# Fitting a nanobody to a helix and a strand edge

An exposed strand edge offers backbone hydrogen bonds, a greasy helix face offers surface to bury, and charged side chains around them need water or a partner. How does one binder satisfy all three? That is the problem posed by this site on the cytotoxic translational repressor of a toxin-antitoxin stability system from Cyanophyceae.

Target sequence: MLAVNREVRYAKSFLIDLKNLEPAAYQRVYNFVFIEFADKSPLHCLPELRQLDSDGIFHRFTLDNYLIGIEIRGQIVKFLRVVPMPDV

Starting nanobody: QLQLVESGGGLVQPGGSLRLSCEASGFISGIVLMGWYRQAPGKQRELVAFITSGGRTDYADSVKGRFTISRDNAKNTVYLQMNSLRPEDTAIYYCATKKLTDGGSFVLESYWGKGTPVTVSS

Predicted structure:
Amino acid sequence: MLAVNREVRYAKSFLIDLKNLEPAAYQRVYNFVFIEFADKSPLHCLPELRQLDSDGIFHRFTLDNYLIGIEIRGQIVKFLRVVPMPDV
Amino acid sequence: QLQLVESGGGLVQPGGSLRLSCEASGFISGIVLMGWYRQAPGKQRELVAFITSGGRTDYADSVKGRFTISRDNAKNTVYLQMNSLRPEDTAIYYCATKKLTDGGSFVLESYWGKGTPVTVSS
Repeated sequence: MLAVNREVRYAKSFLIDLKNLEPAAYQRVYNFVFIEFADKSPLHCLPELRQLDSDGIFHRFTLDNYLIGIEIRGQIVKFLRVVPMPDV
Repeated sequence: QLQLVESGGGLVQPGGSLRLSCEASGFISGIVLMGWYRQAPGKQRELVAFITSGGRTDYADSVKGRFTISRDNAKNTVYLQMNSLRPEDTAIYYCATKKLTDGGSFVLESYWGKGTPVTVSS
């Protein structure tokens, strides 16, 4: 499989959410989005990736106890929000 | 334009120490982290350590307690102090930075140095 060359972007809302996380969660999400994902970027490796809209633009995935919302447009993946997952 | 220059690699005996340096120059505004990756022959490149612009550090499990990353902000230089070196630490060590650039949304860009070889051999 050829490597997919994707550009990673971050909404200001995502960066604000990230800064407001508890210290351990901040470190886990930071390492994931700026290092683990940014270095390799394979969408199929996102944990529990789910499409949210009919056009396949908005998705969410799960990282530990957090939901992360993303926008996928062509070769661009944009991180939108990170919020705590409710206890269910 | 951002440039990274590594130095400090070499040949060392097991148990020895080396200190790697990485100087960043050019358009350094927007750097959010600097760090070290390494690549051993036949293996994938792996993260070793990083330090954020806010001073937070983190390490690969395999080097915790032996390696220390630090930064001299006045010189835009990051250091990796490698103690208690083992043959398994033999690799080419690459300095890397990640930079956020605001263009409506924030774009993450990665920059890499040429690498400095480290050989740990008895």

All structures and binding changes here are computed by a model, not measured. Numbering is sequential along each chain, with no antibody scheme.

At the start, the binder's CDR3 loop pairs with the target strand at Val8 and Tyr10, while CDR1, CDR2 and the framework meet the helical stretch from Gln27 to Asp39. Each mutant is built on the running best, initially this design, and compared with it. Replacements are always in the binder.

## Phe106Ser/Leu108Glu

Phe106 touches target Lys12 and Leu15, Leu108 touches target Tyr10 and Phe34, and both backbones bond to the strand. Is this pair of replacements enhancing, neutral or detrimental for affinity?

Prediction: Strongly detrimental. The model finds no reliable pose, probably because small or charged side chains cover this greasy patch poorly.

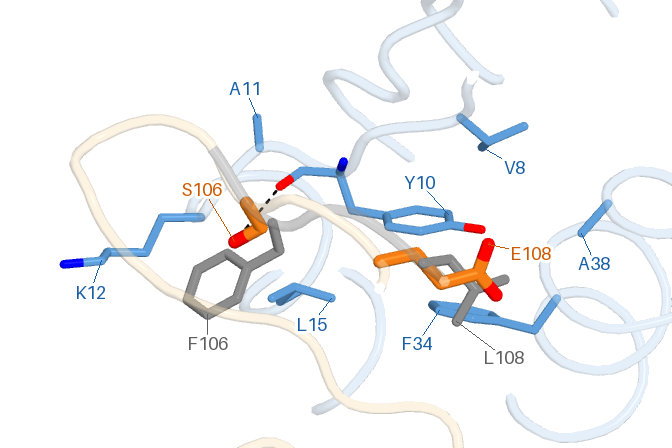
Phe106Ser/Leu108Glu near target Tyr10, Leu15 and Phe34, with old side chains gray, new ones orange and target residues blue. Each close-up shows one of several predicted models, with close polar atoms joined by dashes; some don't hold up in repeat predictions, and the text doesn't count them.

## Leu33Asn/Ser105Tyr

Leu33 rests on target Tyr30 and Ile35, and Ser105 on target Arg9. Should this mutant be considered a downgrade?

Prediction: Yes, a large downgrade. Its placement is uncertain. Asparagine may be too polar for the helix face, or tyrosine too bulky beside the strand.

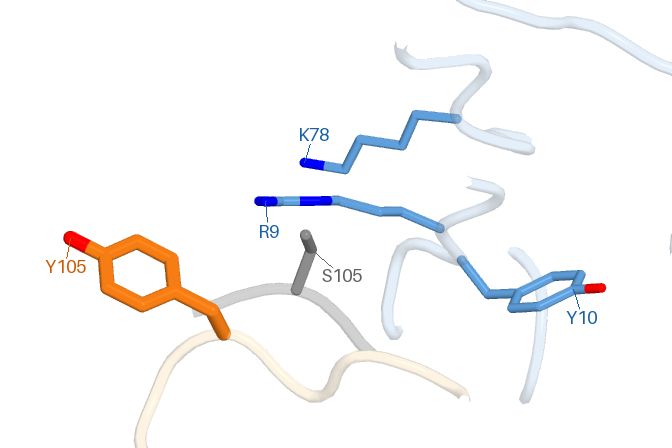
Ser105Tyr laid onto the earlier pose, near target Arg9 and Lys78.

## Phe106Tyr/Leu108Pro

Phe106 and Leu108 make the backbone hydrogen bonds to target Tyr10 and Val8. Would these replacements disrupt binding?

Prediction: Yes, severely. No convincing complex emerges. Proline lacks an amide hydrogen and suits strand pairing badly, making it the likelier culprit.

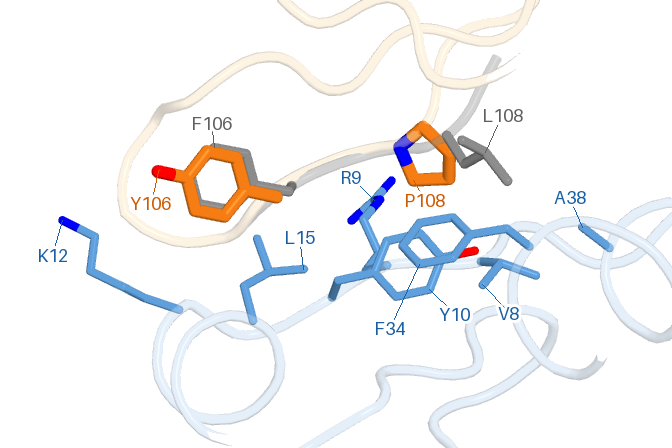
Phe106Tyr/Leu108Pro beside target Val8, Tyr10 and Leu15.

## Phe50Leu/Arg56Ile

Phe50 lies against target Asn31 and Ile35, and Arg56 against target Gln27. Does this mutant hold on more tightly?

Prediction: Seemingly not; its grip loosens sharply. The model cannot place it with confidence, perhaps because the shorter side chains miss the helix.

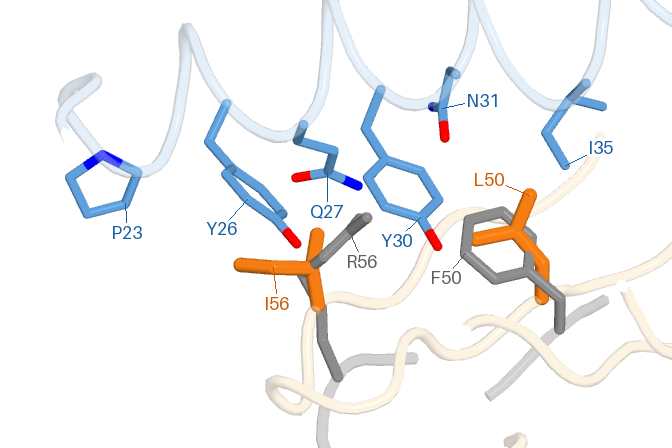
Phe50Leu/Arg56Ile near target Gln27, Asn31 and Ile35.

## Leu33Phe/Asp58Ile

Leu33 meets target Tyr30 and Ile35, while Asp58 hydrogen-bonds to target Asn31. Is the effect enhancing, neutral or detrimental?

Prediction: Highly detrimental. The pose is unresolved. Phenylalanine could crowd the helix, and isoleucine's side chain cannot make aspartate's hydrogen bond.

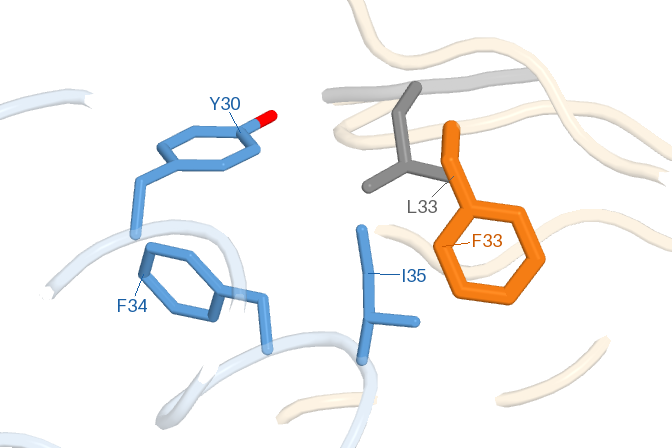
Leu33Phe beside target Tyr30, Phe34 and Ile35.

## Leu33Lys/Thr52Asn

Leu33 and Thr52 both lean on target Tyr30. Is this a downgrade from the running best?

Prediction: Yes, a steep one. No dependable arrangement appears, plausibly because burying lysine's charge against a hydrophobic surface is costly.

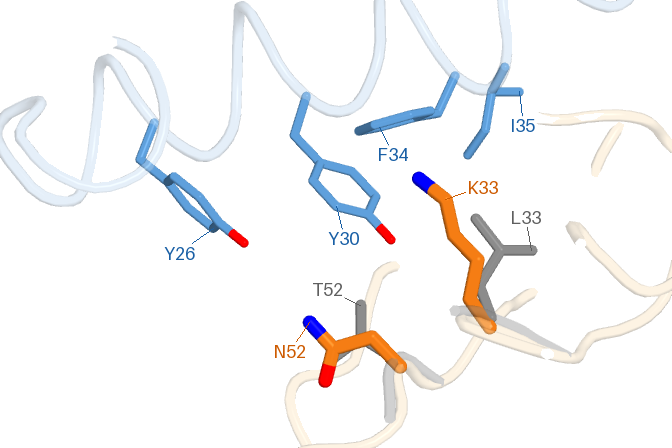
Leu33Lys/Thr52Asn laid onto the earlier pose, near target Tyr30 and Ile35.

## Val32Ile/Phe106Tyr

Val32 hydrogen-bonds through its backbone to target Tyr30, and Phe106 sits against target Lys12 and Leu15. Would these replacements disrupt binding?

Prediction: No, they greatly enhance it, and this becomes the running best. Both positions keep their contacts, and Ile32 also reaches target Phe34. Its extra carbon may fill a gap, though tyrosine could contribute too. Tolerance of Tyr106 here adds to the suspicion against Pro108 earlier.

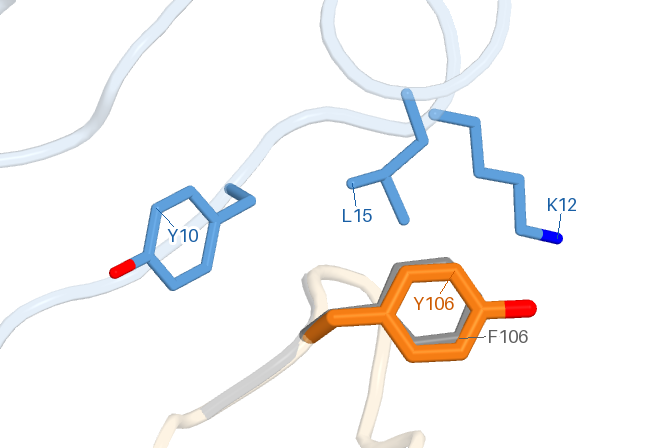
Phe106Tyr beside target Tyr10, Lys12 and Leu15.

## Tyr106Gln/Leu108Met

Tyr106 covers target Lys12 and Leu15, and Leu108 covers target Tyr10 and Phe34. Does this mutant grip more tightly?

Prediction: Seemingly not; its hold is much looser. The model settles on no clear pose. Two flexible side chains may support the strand pairing less well.

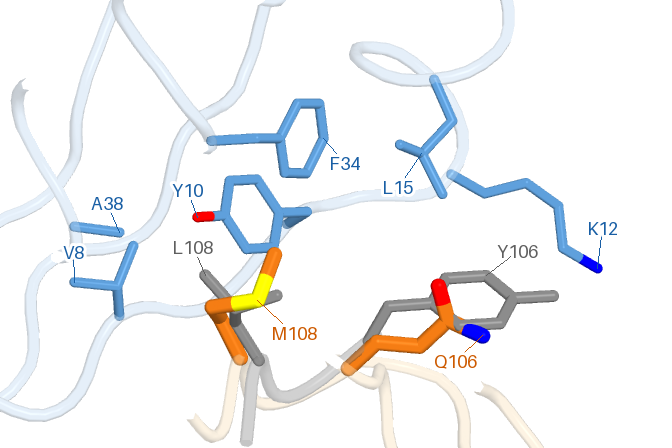
Tyr106Gln/Leu108Met near target Tyr10, Leu15 and Phe34.

## Phe50Thr/Leu108Tyr

Phe50 faces the target helix near Ile35, and Leu108 nestles against target Tyr10 and Phe34. Is this change enhancing, neutral or detrimental?

Prediction: Very detrimental. With no trustworthy structure, one can only infer that threonine leaves a gap or tyrosine overfills leucine's space.

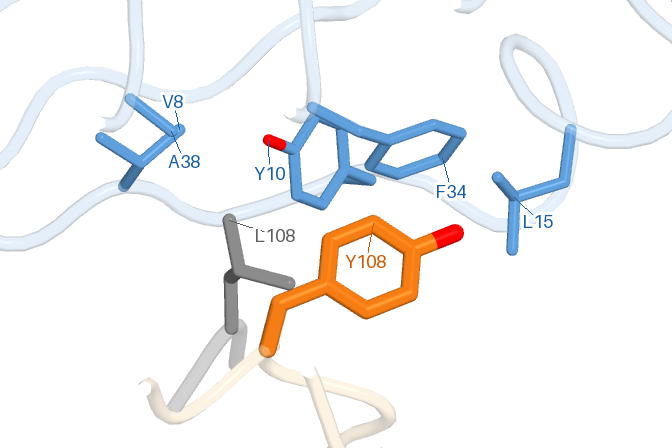
Leu108Tyr laid onto the earlier pose, near target Val8, Tyr10 and Phe34.

## Ile32Val/Ser105Gln

In the running best, Ile32 touches target Phe34 and Ser105 touches target Lys78. Should this mutant count as a downgrade?

Prediction: Yes, a major one. Gln105 contacts target Arg9 and Lys78, but Val32 misses target Phe34, and binder Lys98 loses its hydrogen bond to that residue's backbone. This suggests that holding Phe34 matters, although glutamine may share the blame.

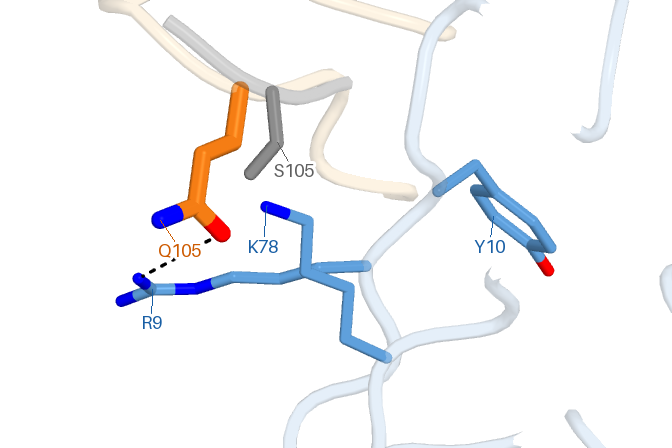
Ser105Gln beside target Arg9, Tyr10 and Lys78.

## Arg56Ser/Tyr106Phe

Arg56 touches target Gln27 and now hydrogen-bonds to Asn31, while Tyr106 meets target Lys12 and Leu15. Would replacing them disrupt binding?

Prediction: Yes, badly. The binding mode becomes uncertain. Phe106 makes the same contacts as tyrosine in the starting design, so losing arginine's reach seems the likelier cause.

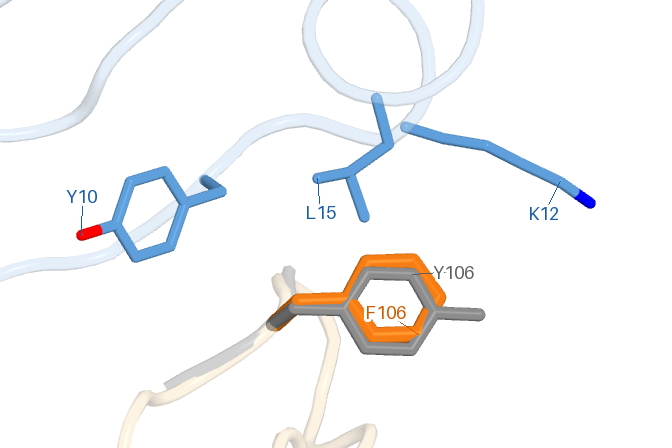
Tyr106Phe near target Tyr10, Lys12 and Leu15.

## Lys98Glu/Ser105Gly

Lys98 forms a salt bridge with target Asp39 and contacts Phe34 and Ile35; Ser105 touches target Lys78. Does this mutant hold tighter?

Prediction: Seemingly not; its grip weakens greatly. No credible pose remains. Glutamate would probably repel target Asp39, and glycine may slacken the loop.

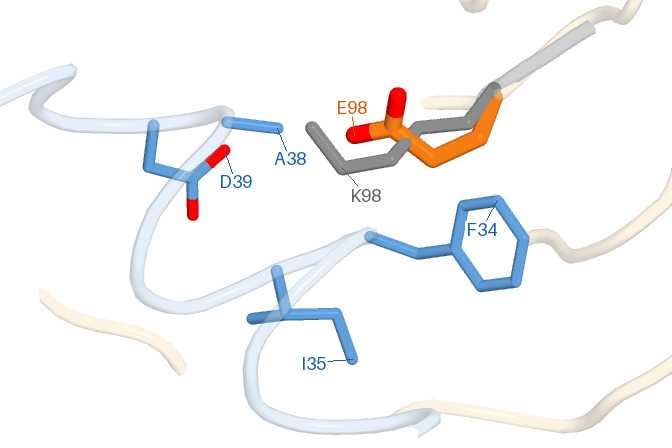
Lys98Glu laid onto the earlier pose, near target Phe34 and Asp39.

## Tyr106Met/Val107Lys

Tyr106 lies on target Lys12 and Leu15, and Val107 on target Glu7 and Arg9. Is the effect enhancing, neutral or detrimental?

Prediction: Enhancing, and both replacements carry forward. Met106 keeps the strand bond and the Leu15 contact. Lys107 forms a salt bridge with target Glu7, despite the positive Arg9 nearby, and binder Asp102 gains one with target Lys12. These charge pairs plausibly outweigh binder Leu108 losing touch with target Phe34.

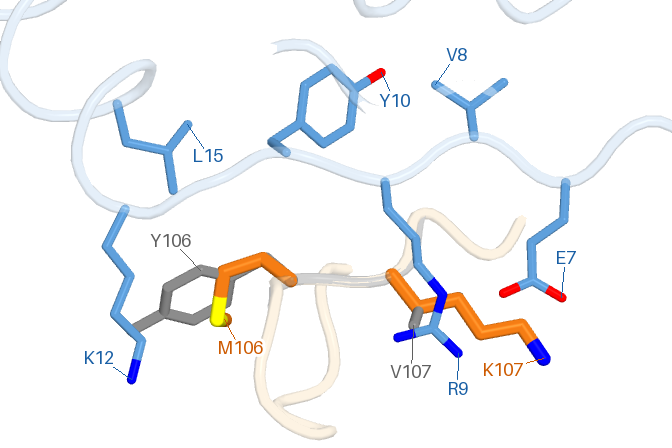
Tyr106Met/Val107Lys beside target Glu7, Arg9, Lys12 and Leu15.

## Arg56Val/Met106Trp

Arg56 now only grazes target Tyr26, while Met106 contacts target Tyr10 and Leu15. Is this mutant a downgrade?

Prediction: Yes, by a wide margin. The model cannot position it reliably. Tryptophan may be too large, or arginine may matter more than its light contact suggests.

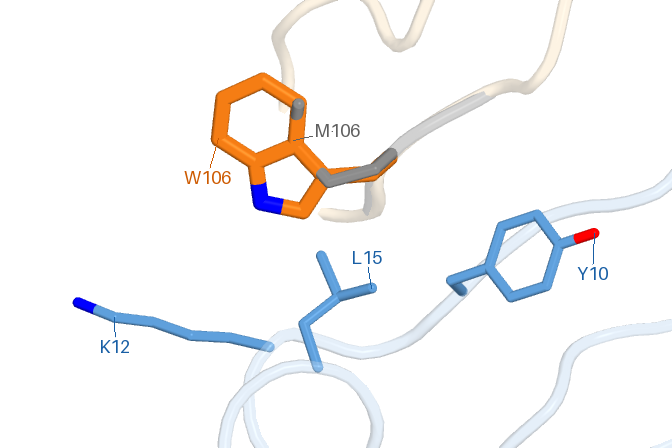
Met106Trp near target Tyr10, Lys12 and Leu15.

## Gly103Tyr/Lys107Arg

Gly103 brushes target Arg9, and Lys107 lies against it while pairing with target Glu7. Would these replacements disrupt binding?

Prediction: Yes, binding weakens. Arg107 keeps the salt bridge but loses the Arg9 contact, and Tyr103 still only skims that residue. The lost packing or glycine's lost flexibility could be responsible.

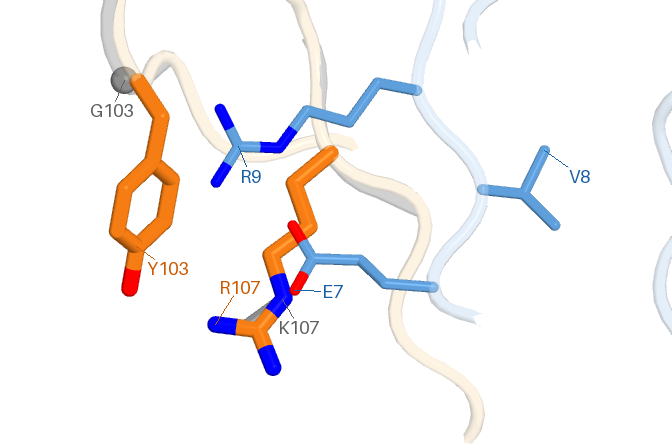
Gly103Tyr/Lys107Arg beside target Glu7, Val8 and Arg9.

## Leu33Val/Leu108Tyr

Leu33 contacts target Tyr30 and Ile35, and Leu108 now rests on target Val8 and Tyr10. Does this mutant hold on more firmly?

Prediction: Seemingly not; its grip is far looser. The pose is doubtful, as in every mutant that replaces either leucine, suggesting that both sites are selective about shape.

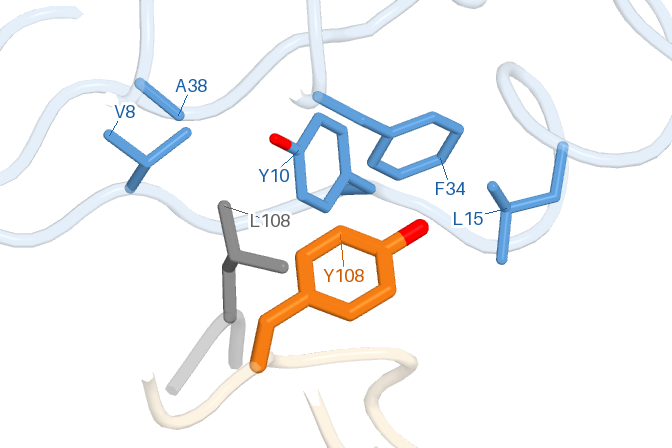
Leu108Tyr laid onto the earlier pose, near target Val8, Tyr10 and Ala38.

## Arg56Ser/Met106Phe

Arg56 lightly touches target Tyr26, and Met106 sits on target Leu15. Is this pair enhancing, neutral or detrimental?

Prediction: Strongly detrimental. Ser56 has no lasting contact. Phe106 reaches target Lys12, whose salt bridge with binder Asp102 disappears, so either loss may be to blame. Still, this mutant has a defined pose, whereas Arg56Ser/Tyr106Phe, identical except for valine at 107, does not. That hints that Lys107 helps.

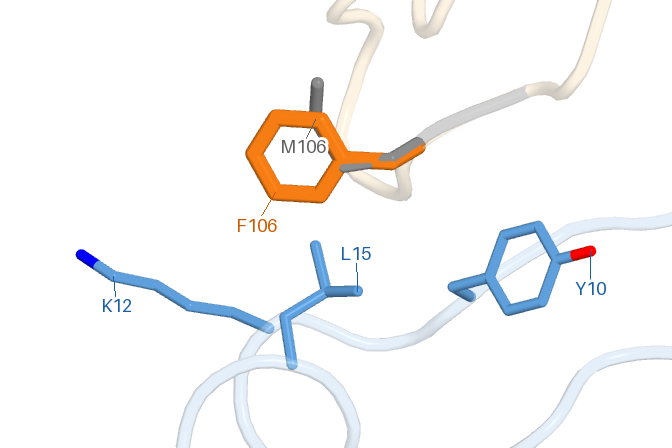
Met106Phe beside target Tyr10, Lys12 and Leu15.

## Asp58Asn/Ser110Arg

Asp58 hydrogen-bonds to target Asn31, while Ser110 has no consistent partner. Should this mutant be considered a downgrade?

Prediction: No, an upgrade, and both replacements are kept. Arg110 hydrogen-bonds to the backbones of target Arg6 and Ala38, and binder Leu108 also meets Ala38. Asn58 only grazes Asn31, and binder Lys98 loses its packing against target Phe34 and Ile35. Arginine's reach across the site probably compensates, though the two replacements are not tested separately.

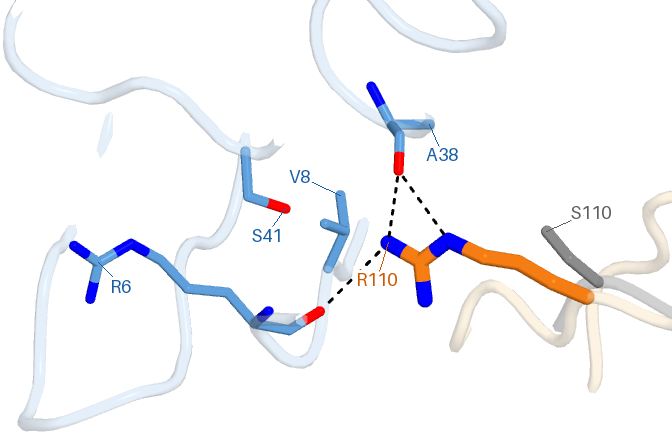
Ser110Arg near target Arg6, Val8, Ala38 and Ser41.

## Val32Ile/Asp58Asn/Phe106Met/Val107Lys/Ser110Arg

This combination is the overall best, with a confidently modelled interface and far better predicted binding than the start.

Final sequence: QLQLVESGGGLVQPGGSLRLSCEASGFISGIILMGWYRQAPGKQRELVAFITSGGRTNYADSVKGRFTISRDNAKNTVYLQMNSLRPEDTAIYYCATKKLTDGGSMKLERYWGKGTPVTVSS

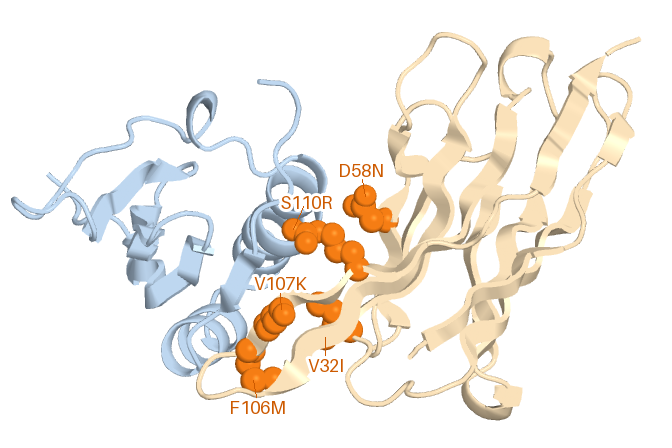
The final complex, with the target pale blue, the binder pale orange and side chains that differ from the start as orange spheres.

## What this target wants

Along the strand, the predictions favor backbone pairing from binder positions 106 and 108 to target Tyr10 and Val8. Leucine is preferred at 108, while methionine, tyrosine or phenylalanine at 106 can cover target Leu15. Along the helix, they favor snug hydrophobic side chains: binder Ile32, Leu33, Phe50 and Leu100 over target Tyr30, Phe34 and Ile35.

Around that core, they favor binder Lys98, Asp102 and Lys107 opposite target Asp39, Lys12 and Glu7, respectively, with long hydrogen-bond donors at binder positions 56 and 110.

Because replacements come in pairs, individual warnings remain inferences. The predictions argue against replacing the binder's leucines at 33 and 108, shrinking Phe50 or Arg56, reversing the charge at 98, and putting serine, glutamine or tryptophan at 106.